Ranking minibinder variants against a J domain-containing protein

The target is a J domain-containing protein from Enterobacterales, or possibly one domain of it: MSWHGSNNFNYSTPPFFNHRYVVVKKGDVYVAVMDDNNYVADGFYHENYLDLINQGFVYWYVLFAQNSSSAIEQTKEYDRQEIYKLQEEIKKLRNNKTNDGSLNTLDPYEVLGFSSGEKPSAEEIKIKKRKLSKVVHPDAGGSLFLMKLINEACSKLGV

The starting binder has 64 residues arranged in two helices: SEEGERLEKMAEFLEKFMADNREGLARLERHAGNPDTKPLYRYVSGKLSELEELYAYVQKLLNA

Predicted structure:
Amino acid sequence: MSWHGSNNFNYSTPPFFNHRYVVVKKGDVYVAVMDDNNYVADGFYHENYLDLINQGFVYWYVLFAQNSSSAIEQTKEYDRQEIYKLQEEIKKLRNNKTNDGSLNTLDPYEVLGFSSGEKPSAEEIKIKKRKLSKVVHPDAGGSLFLMKLINEACSKLGV
Amino acid sequence: SEEGERLEKMAEFLEKFMADNREGLARLERHAGNPDTKPLYRYVSGKLSELEELYAYVQKLLNA
């Protein structure tokens, strides 16, 4: 179940006077607003938050931190990590070299239409390739992209 | 910024990849009566949905 407007965190008083911060962002500019009273989470807003929204800042992140500078630094680090994760995911899509198998690896059986658990023979794979090629070939109203998908799937299976 | 440039390059790549998949789906629709193409259609359609979700998140980061 997704949780709107915040991550999982505890509002208990921390040992080192950590405070709840709402971080707002406009372009590369981050501002942290102390929100110990949970106004933003409860749908009520205090003047500093509203002034920033009126200036074009958008609600970005909520966290606990010792001070506003720390809240901003932690938010920037989180953002860098998310961008890095996106880069890695897109790199996997571009190169298709990972063996993790869950998200971005071409599954030749799926592309060719074999069911999970099927163990097709080389001859069965050749027959499927021939049938699909008649449809996906650019000359038959298909596309080079589709033909490359079929060829890559067959190549991965040694056909 | 350096992060913005990275996000823009990600968006450009995703746009090209989505365009390829969308063209593939349009071409496969011409053969909707052929059962041999149904698994391929599902595969390309699923890939496109995945790319669209990634693209939306990249755009969210770019437009903040």
């Amino acid at each position: 179940m997704s949780w709107h407007g915040s991550n999982n965190f505890n509002y208990s008083t921390p040992p080192f006077f950590n405070h709840r911060y709402v971080v707002v962002k406009k372009g590369d500019v981050y501002v942290a607003v102390m929100d110990d009273n949970n106004y933003v989470a409860d749908g009520f807003y205090h003047e500093n938050y509203l002034d920033l929204i009126n200036q074009g800042f958008v609600y970005w992140y909520v966290l606990f931190a010792q001070n506003s500078s720390s809240a901003i630094e932690q938010t920037k680090e989180y953002d860098r990590q998310e961008i890095y994760k996106l880069q890695e995911e897109i790199k996997k899509l571009r190169n298709n070299k990972t063996n993790d198998g869950s998200l971005n690896t071409l599954d030749p059986y799926e592309v060719l239409g074999f069911s999970s658990g099927e163990k097709p023979s080389a001859e069965e794979i050749k027959i499927k390739k021939r049938k699909l090629s008649k449809v996906v070939h650019p000359d038959a109203g298909g596309s080079l992209f589709l033909m490359k998908l079929i060829n890559e799937a067959c190549s991965k299976l040694g056909v | 910024s350096e992060e913005g440039e990275r996000l823009e390059k990600m968006a450009e790549f995703l746009e090209k990849f989505m365009a390829d998949n969308r063209e593939g789906l349009a071409r496969l629709e011409r053969h909707a009566g052929n059962p041999d193409t149904k698994p391929l259609y599902r595969y390309v359609s699923g890939k496109l949905s995945e790319l669209e979700e990634l693209y939306a998140y990249v755009q969210k980061l770019l437009n903040a």

The site spans two largely nonpolar patches. Target I83, L86 and I90 line a helix that meets binder L7, M10, F13 and L14. Target V135, F145, L146 and I150 receive the middle of the binder chain.

All structures and outcomes here are computational predictions, with no experiment behind them. Each candidate is built on, and compared with, the best design so far, called the incumbent. Mutations always refer to the binder.

What does L28Y do to a first-helix leucine that rests against target L146? It is predicted to impair binding, and the candidate cannot be placed reliably on the target. Tyrosine is longer and ends in a polar hydroxyl, so it may fit this nonpolar spot poorly.

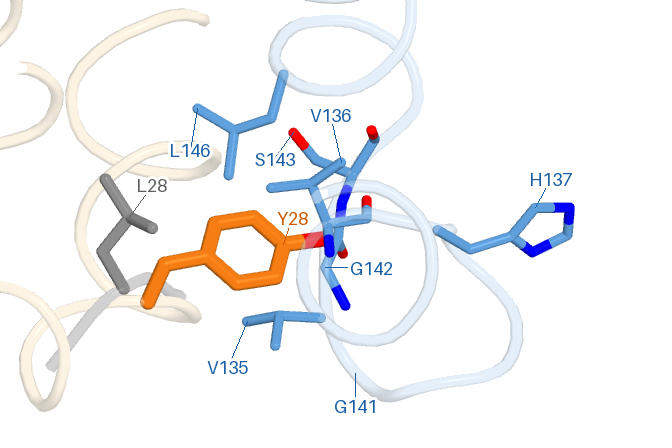
L28Y is overlaid on the incumbent's pose, with the old side chain gray, the new one orange, and target residues including V135 and L146 blue. Dashes in these pictures mark polar contacts in a single prediction; a bond that most other predictions lack is treated as absent in the text.

How do M10L and N34M fare, when M10 lies against target L86, Q87 and I90, and loop residue N34 grazes target V135? The pair underperforms in silico and yields no dependable pose. Branched leucine may follow the target helix less well than flexible methionine, though either mutation could be responsible.

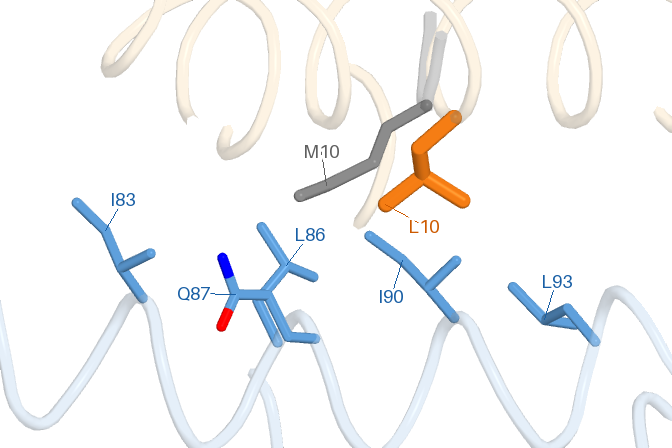
M10L is shown with target L86, Q87 and I90.

What follows from F17V and N21K in the first helix, where F17 brushes target L93 and F145, and N21 leans on that same F145? Together they are predicted to destabilize the complex, and its geometry becomes uncertain. Valine offers less nonpolar surface and lysine brings a charge toward the interface, either of which might be costly.

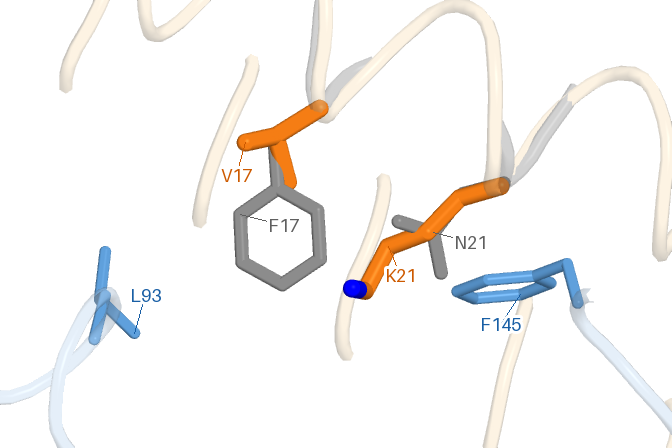
F17V and N21K are overlaid on the incumbent's pose beside target L93 and F145.

Second-helix E50 makes only glancing contact with target L103, so what is the effect of E50V? It is predicted to be damaging, with no clear binding arrangement. Valine branches close to the backbone and favors helices less than glutamate does, which may outweigh any nonpolar gain.

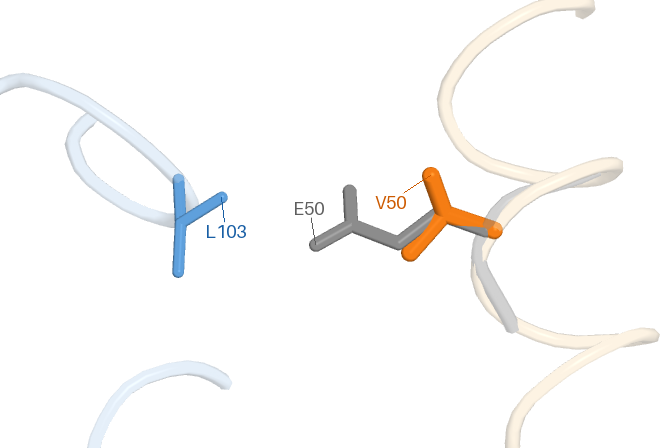
E50V is overlaid on the incumbent's pose near target L103.

What happens when V58F enlarges a second-helix residue that just reaches target L86? The candidate underperforms in silico. Its placement is uncertain, but a rigid ring could plausibly crowd the space between the helices.

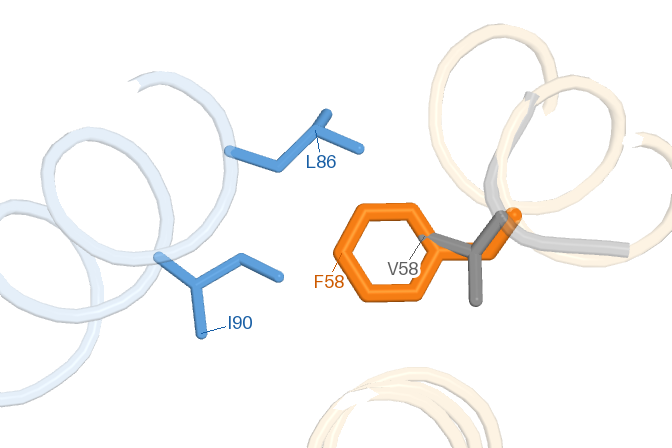
V58F is overlaid on the incumbent's pose near target L86 and I90.

What about G4R with Y57S, where first-helix G4 has no lasting target contact and second-helix Y57 hydrogen-bonds to target E82 while touching L86? This pair is predicted to improve binding and becomes the incumbent. R4 skims target G27, S57 keeps the L86 contact without the hydrogen bond, and binder K60 now meets target W60. A smaller residue at 57 may let the helix settle, while replacing glycine may steady the other helix. The two contributions cannot be separated.

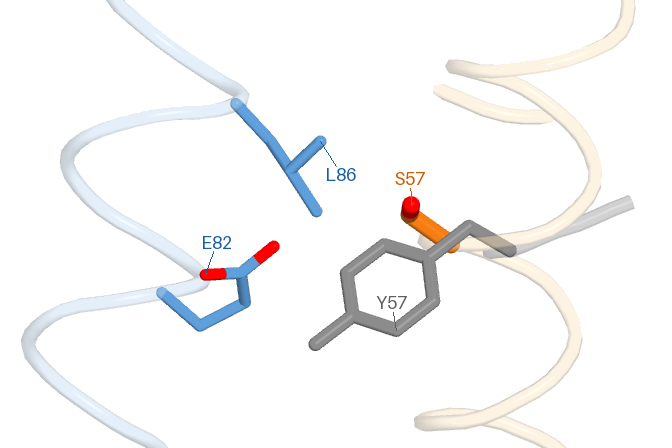
Y57S is shown with target E82 and L86.

How does V44F change matters at a second-helix valine lightly touching target F145, L146 and L149? It is predicted to destabilize the complex severely, and no trustworthy pose emerges. The surroundings are nonpolar, but there is probably too little room for phenylalanine.

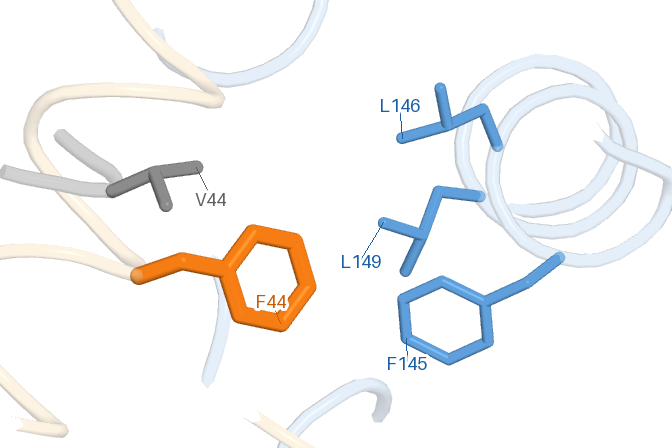
V44F is shown with target F145, L146 and L149.

Does S1Y matter at the binder's tip, where serine grazes target D28? The mutation is predicted to impair binding. Y1 finds no steady partner, although binder E3 gains contact with target R80. These small changes do not explain the result.

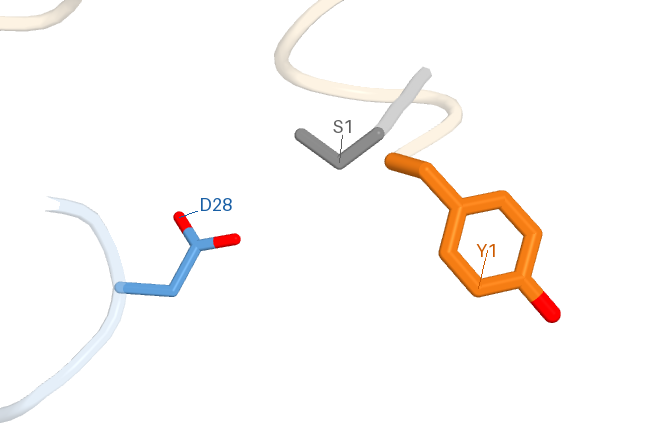
S1Y is shown with target D28.

What comes of D20E and E50I, with first-helix D20 against target F145 and E50 at the edge of target L103? The candidate underperforms in silico and lacks a reliable pose. Isoleucine shares the branching of the valine tried at 50, suggesting a common problem, but the longer acid at 20 may also contribute.

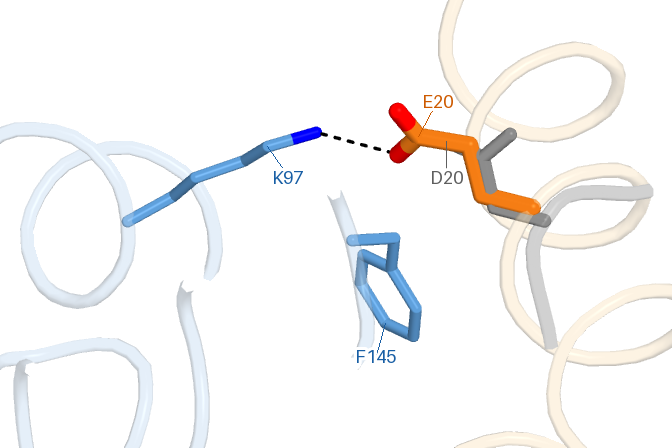
D20E is shown with target K97 and F145.

How do R6Q and L61P perform, given that R6 brushes target Q87 and L61, late in the second helix, contacts target W60, D79 and E82? They are predicted to be damaging. Q6 forms a hydrogen bond to Q87, while P61 retains only W60. Lost packing and proline's tendency to break helices probably outweigh the new bond.

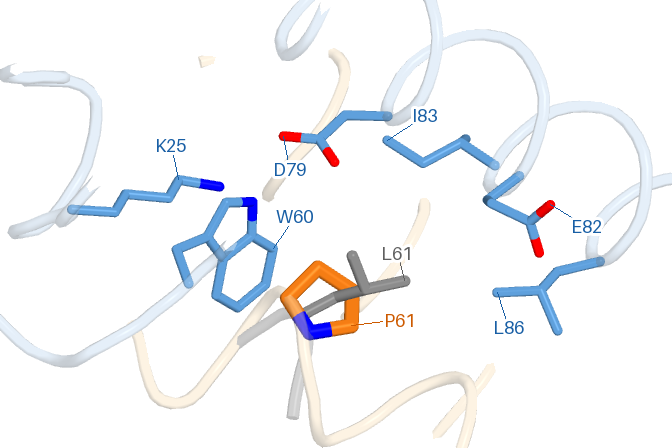
L61P is shown with target W60, D79 and E82.

What does N21H do where asparagine sits against target F145? It is predicted to stabilize the complex and joins G4R and Y57S in the incumbent. H21 keeps the same partner, so the gain may reflect a better match: histidine offers F145 a flat aromatic ring while remaining polar.

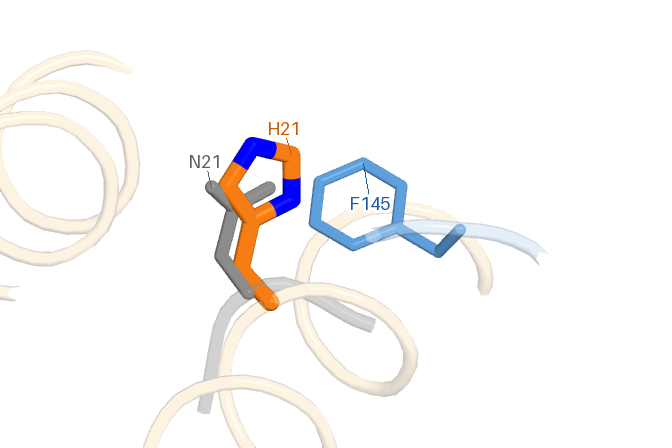
N21H is shown with target F145.

With S57 touching target L86, how does S57L fare? It underperforms in silico by a wide margin. The binder shifts, leaving L57 loosely beside target G141, G142, S143 and L146. Binder Y43, L51 and L54 lose their respective contacts with target L149, L93 and E89. Serine's advantage over leucine, along with its earlier replacement of tyrosine, suggests that bulk is unwelcome here.

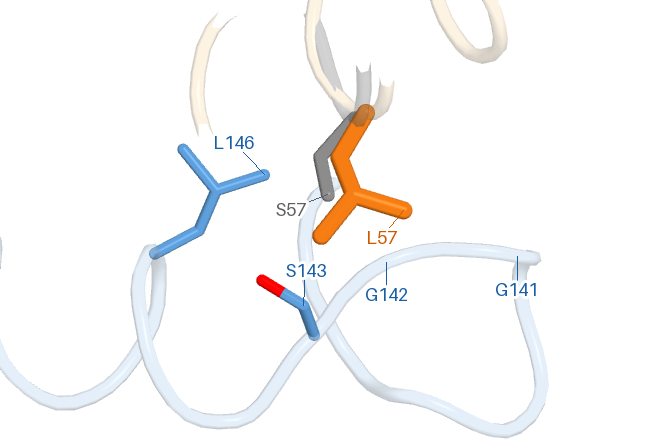
S57L is shown near target G141, G142, S143 and L146, with the incumbent overlaid on the new pose.

What is the effect of L54I, which swaps a second-helix leucine lying against target E89 for its isomer? Binding is predicted to be greatly impaired. I54 only skims target L86, E89 and I90, although binder L61 gains contact with target E82. Moving the branch toward the backbone likely spoils the fit.

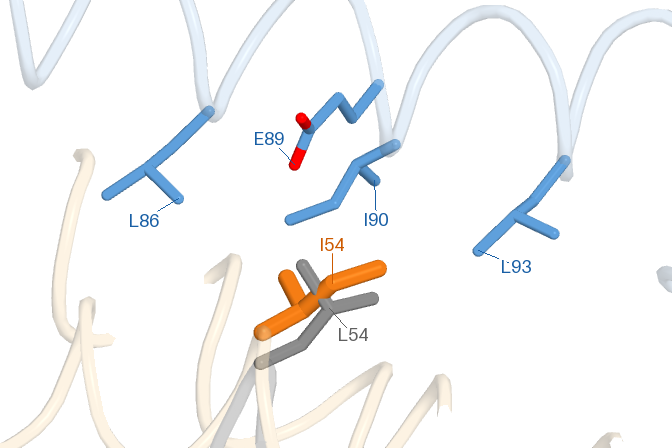
L54I is shown with target L86, E89, I90 and L93.

What happens when M10L, facing target L86, Q87 and I90, accompanies Y43N, at a second-helix tyrosine contacting target E110, V111 and L149? The combination is predicted to be highly damaging, with no credible placement. Small, polar asparagine probably cannot replace the ring's packing, but M10L also appears in an earlier losing pair and may share the blame.

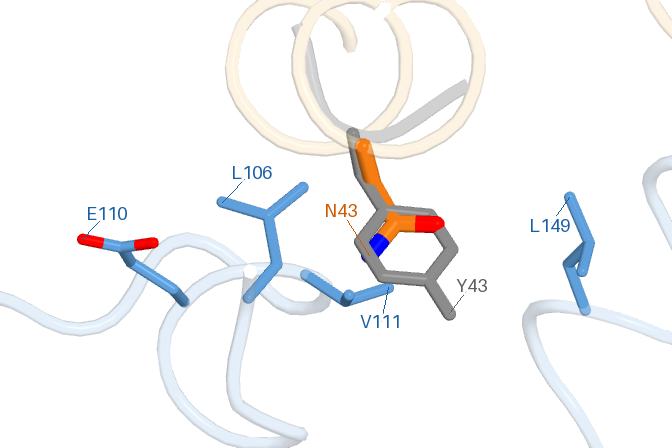
Y43N is shown with target L106, E110, V111 and L149.

How do L7M and K9W compare with the incumbent, whose L7 rests on target I83 and whose K9 just reaches target R94? They underperform in silico. M7 still meets I83, while W9 has no consistent partner. Trading a soluble lysine for an unused aromatic ring is one possible cost.

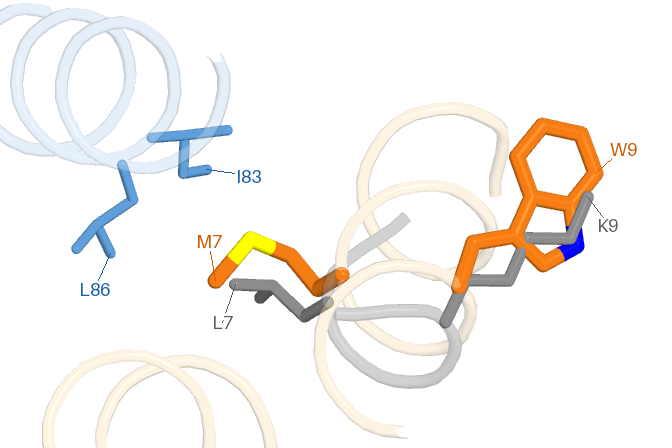
L7M and K9W are shown with target I83 and L86.

What results from D20Y and V44M, when both original residues contact target F145 and D20 also forms a salt bridge with target K97? A large destabilization of the complex is predicted, and the pose is unresolved. Tyrosine cannot keep the charge pair, and methionine may overfill position 44 as phenylalanine seems to.

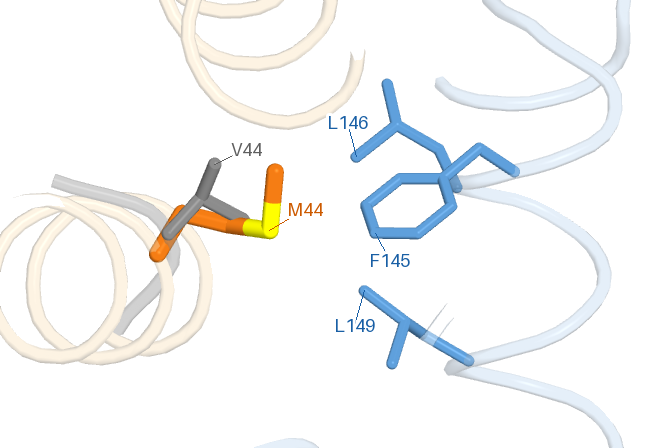
V44M is shown with target F145, L146 and L149.

What about H31W and Y43I, with first-helix H31 against target V135 and Y43 against target E110, V111 and L149? The pair is predicted to be tolerated, ranking about level, so the incumbent stays. W31 keeps V135, and I43 meets target L106 and E110. Nonpolar bulk may suffice at 43, unless the two mutations offset each other.

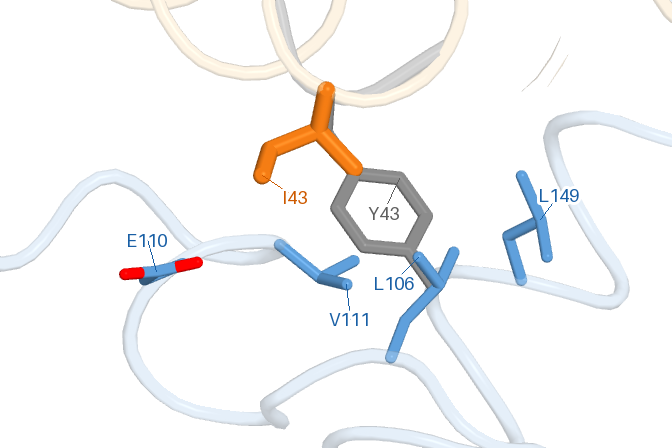
Y43I is shown with target L106, E110, V111 and L149.

How does V44A fare, shrinking the valine that sits against target F145? It is predicted to impair binding sharply. A44 only grazes target F145 and L146, and binder D20, R27 and D36 lose their packing with target F145, G142 and K131, respectively. Binder R27 instead hydrogen-bonds to the backbone of target V135 and A140. Since larger residues also do poorly, valine may act as a closely fitted spacer.

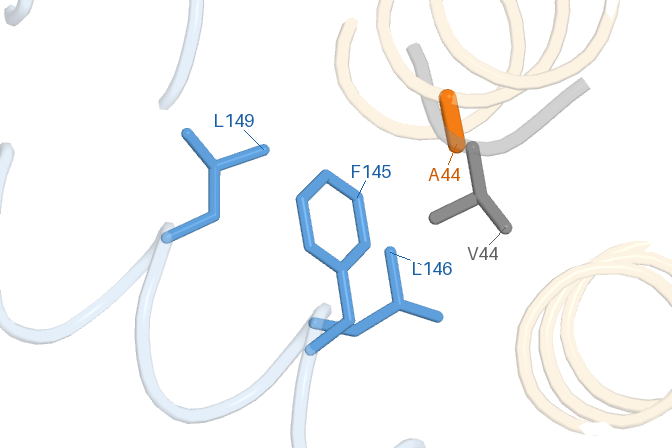
V44A is shown with target F145, L146 and L149.

What does L51A do, shrinking a second-helix leucine that sits against target L93? It is predicted to be advantageous and is kept. A51 makes only faint contact with L93. Binder L54 now reaches that leucine as binder F13 leaves it, and binder L61 gains target E82. Removing bulk may let the second helix seat more closely.

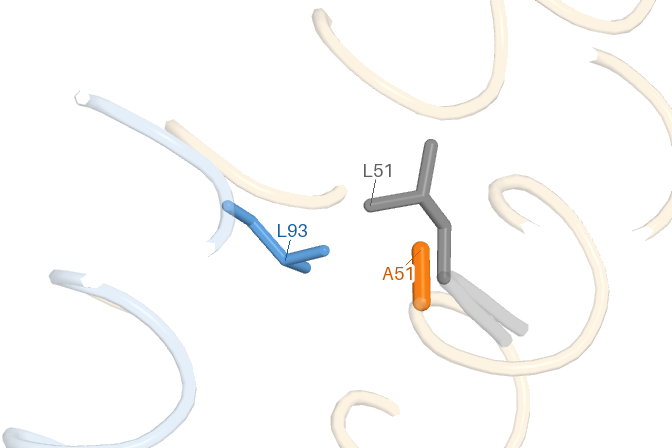
L51A is shown with target L93.

The best design overall carries G4R, N21H, L51A and Y57S, has a confidently predicted interface, and far outperforms the start in silico: SEERERLEKMAEFLEKFMADHREGLARLERHAGNPDTKPLYRYVSGKLSEAEELYASVQKLLNA

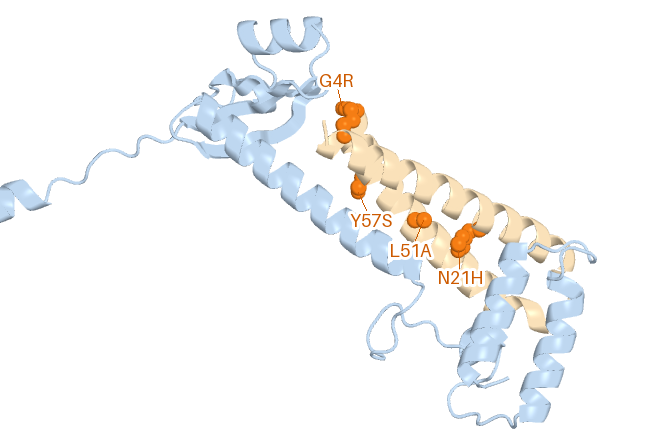
The final complex shows the target in pale blue and the binder in pale orange, with side chains that differ from the start as orange spheres.

The predictions favor nonpolar coverage of the target's I83 to L93 helix by binder L7, M10, F13, L14, F17 and L54, with leucine strongly preferred to isoleucine at 54. At the other patch, they favor histidine at 21 against target F145, leucines at 28 and 40 against target L146 and I150, a sizable packing residue at 43, and valine at 44. Binder D36 pairs with target K128, while binder K60, L61 and A64 gather around target W60.

Small residues at binder positions 51 and 57 appear to help their neighbors fit. The predictions argue against resizing 44, placing large rings at 28 or 58, exchanging E50 for a branched nonpolar residue, or putting proline in the second helix.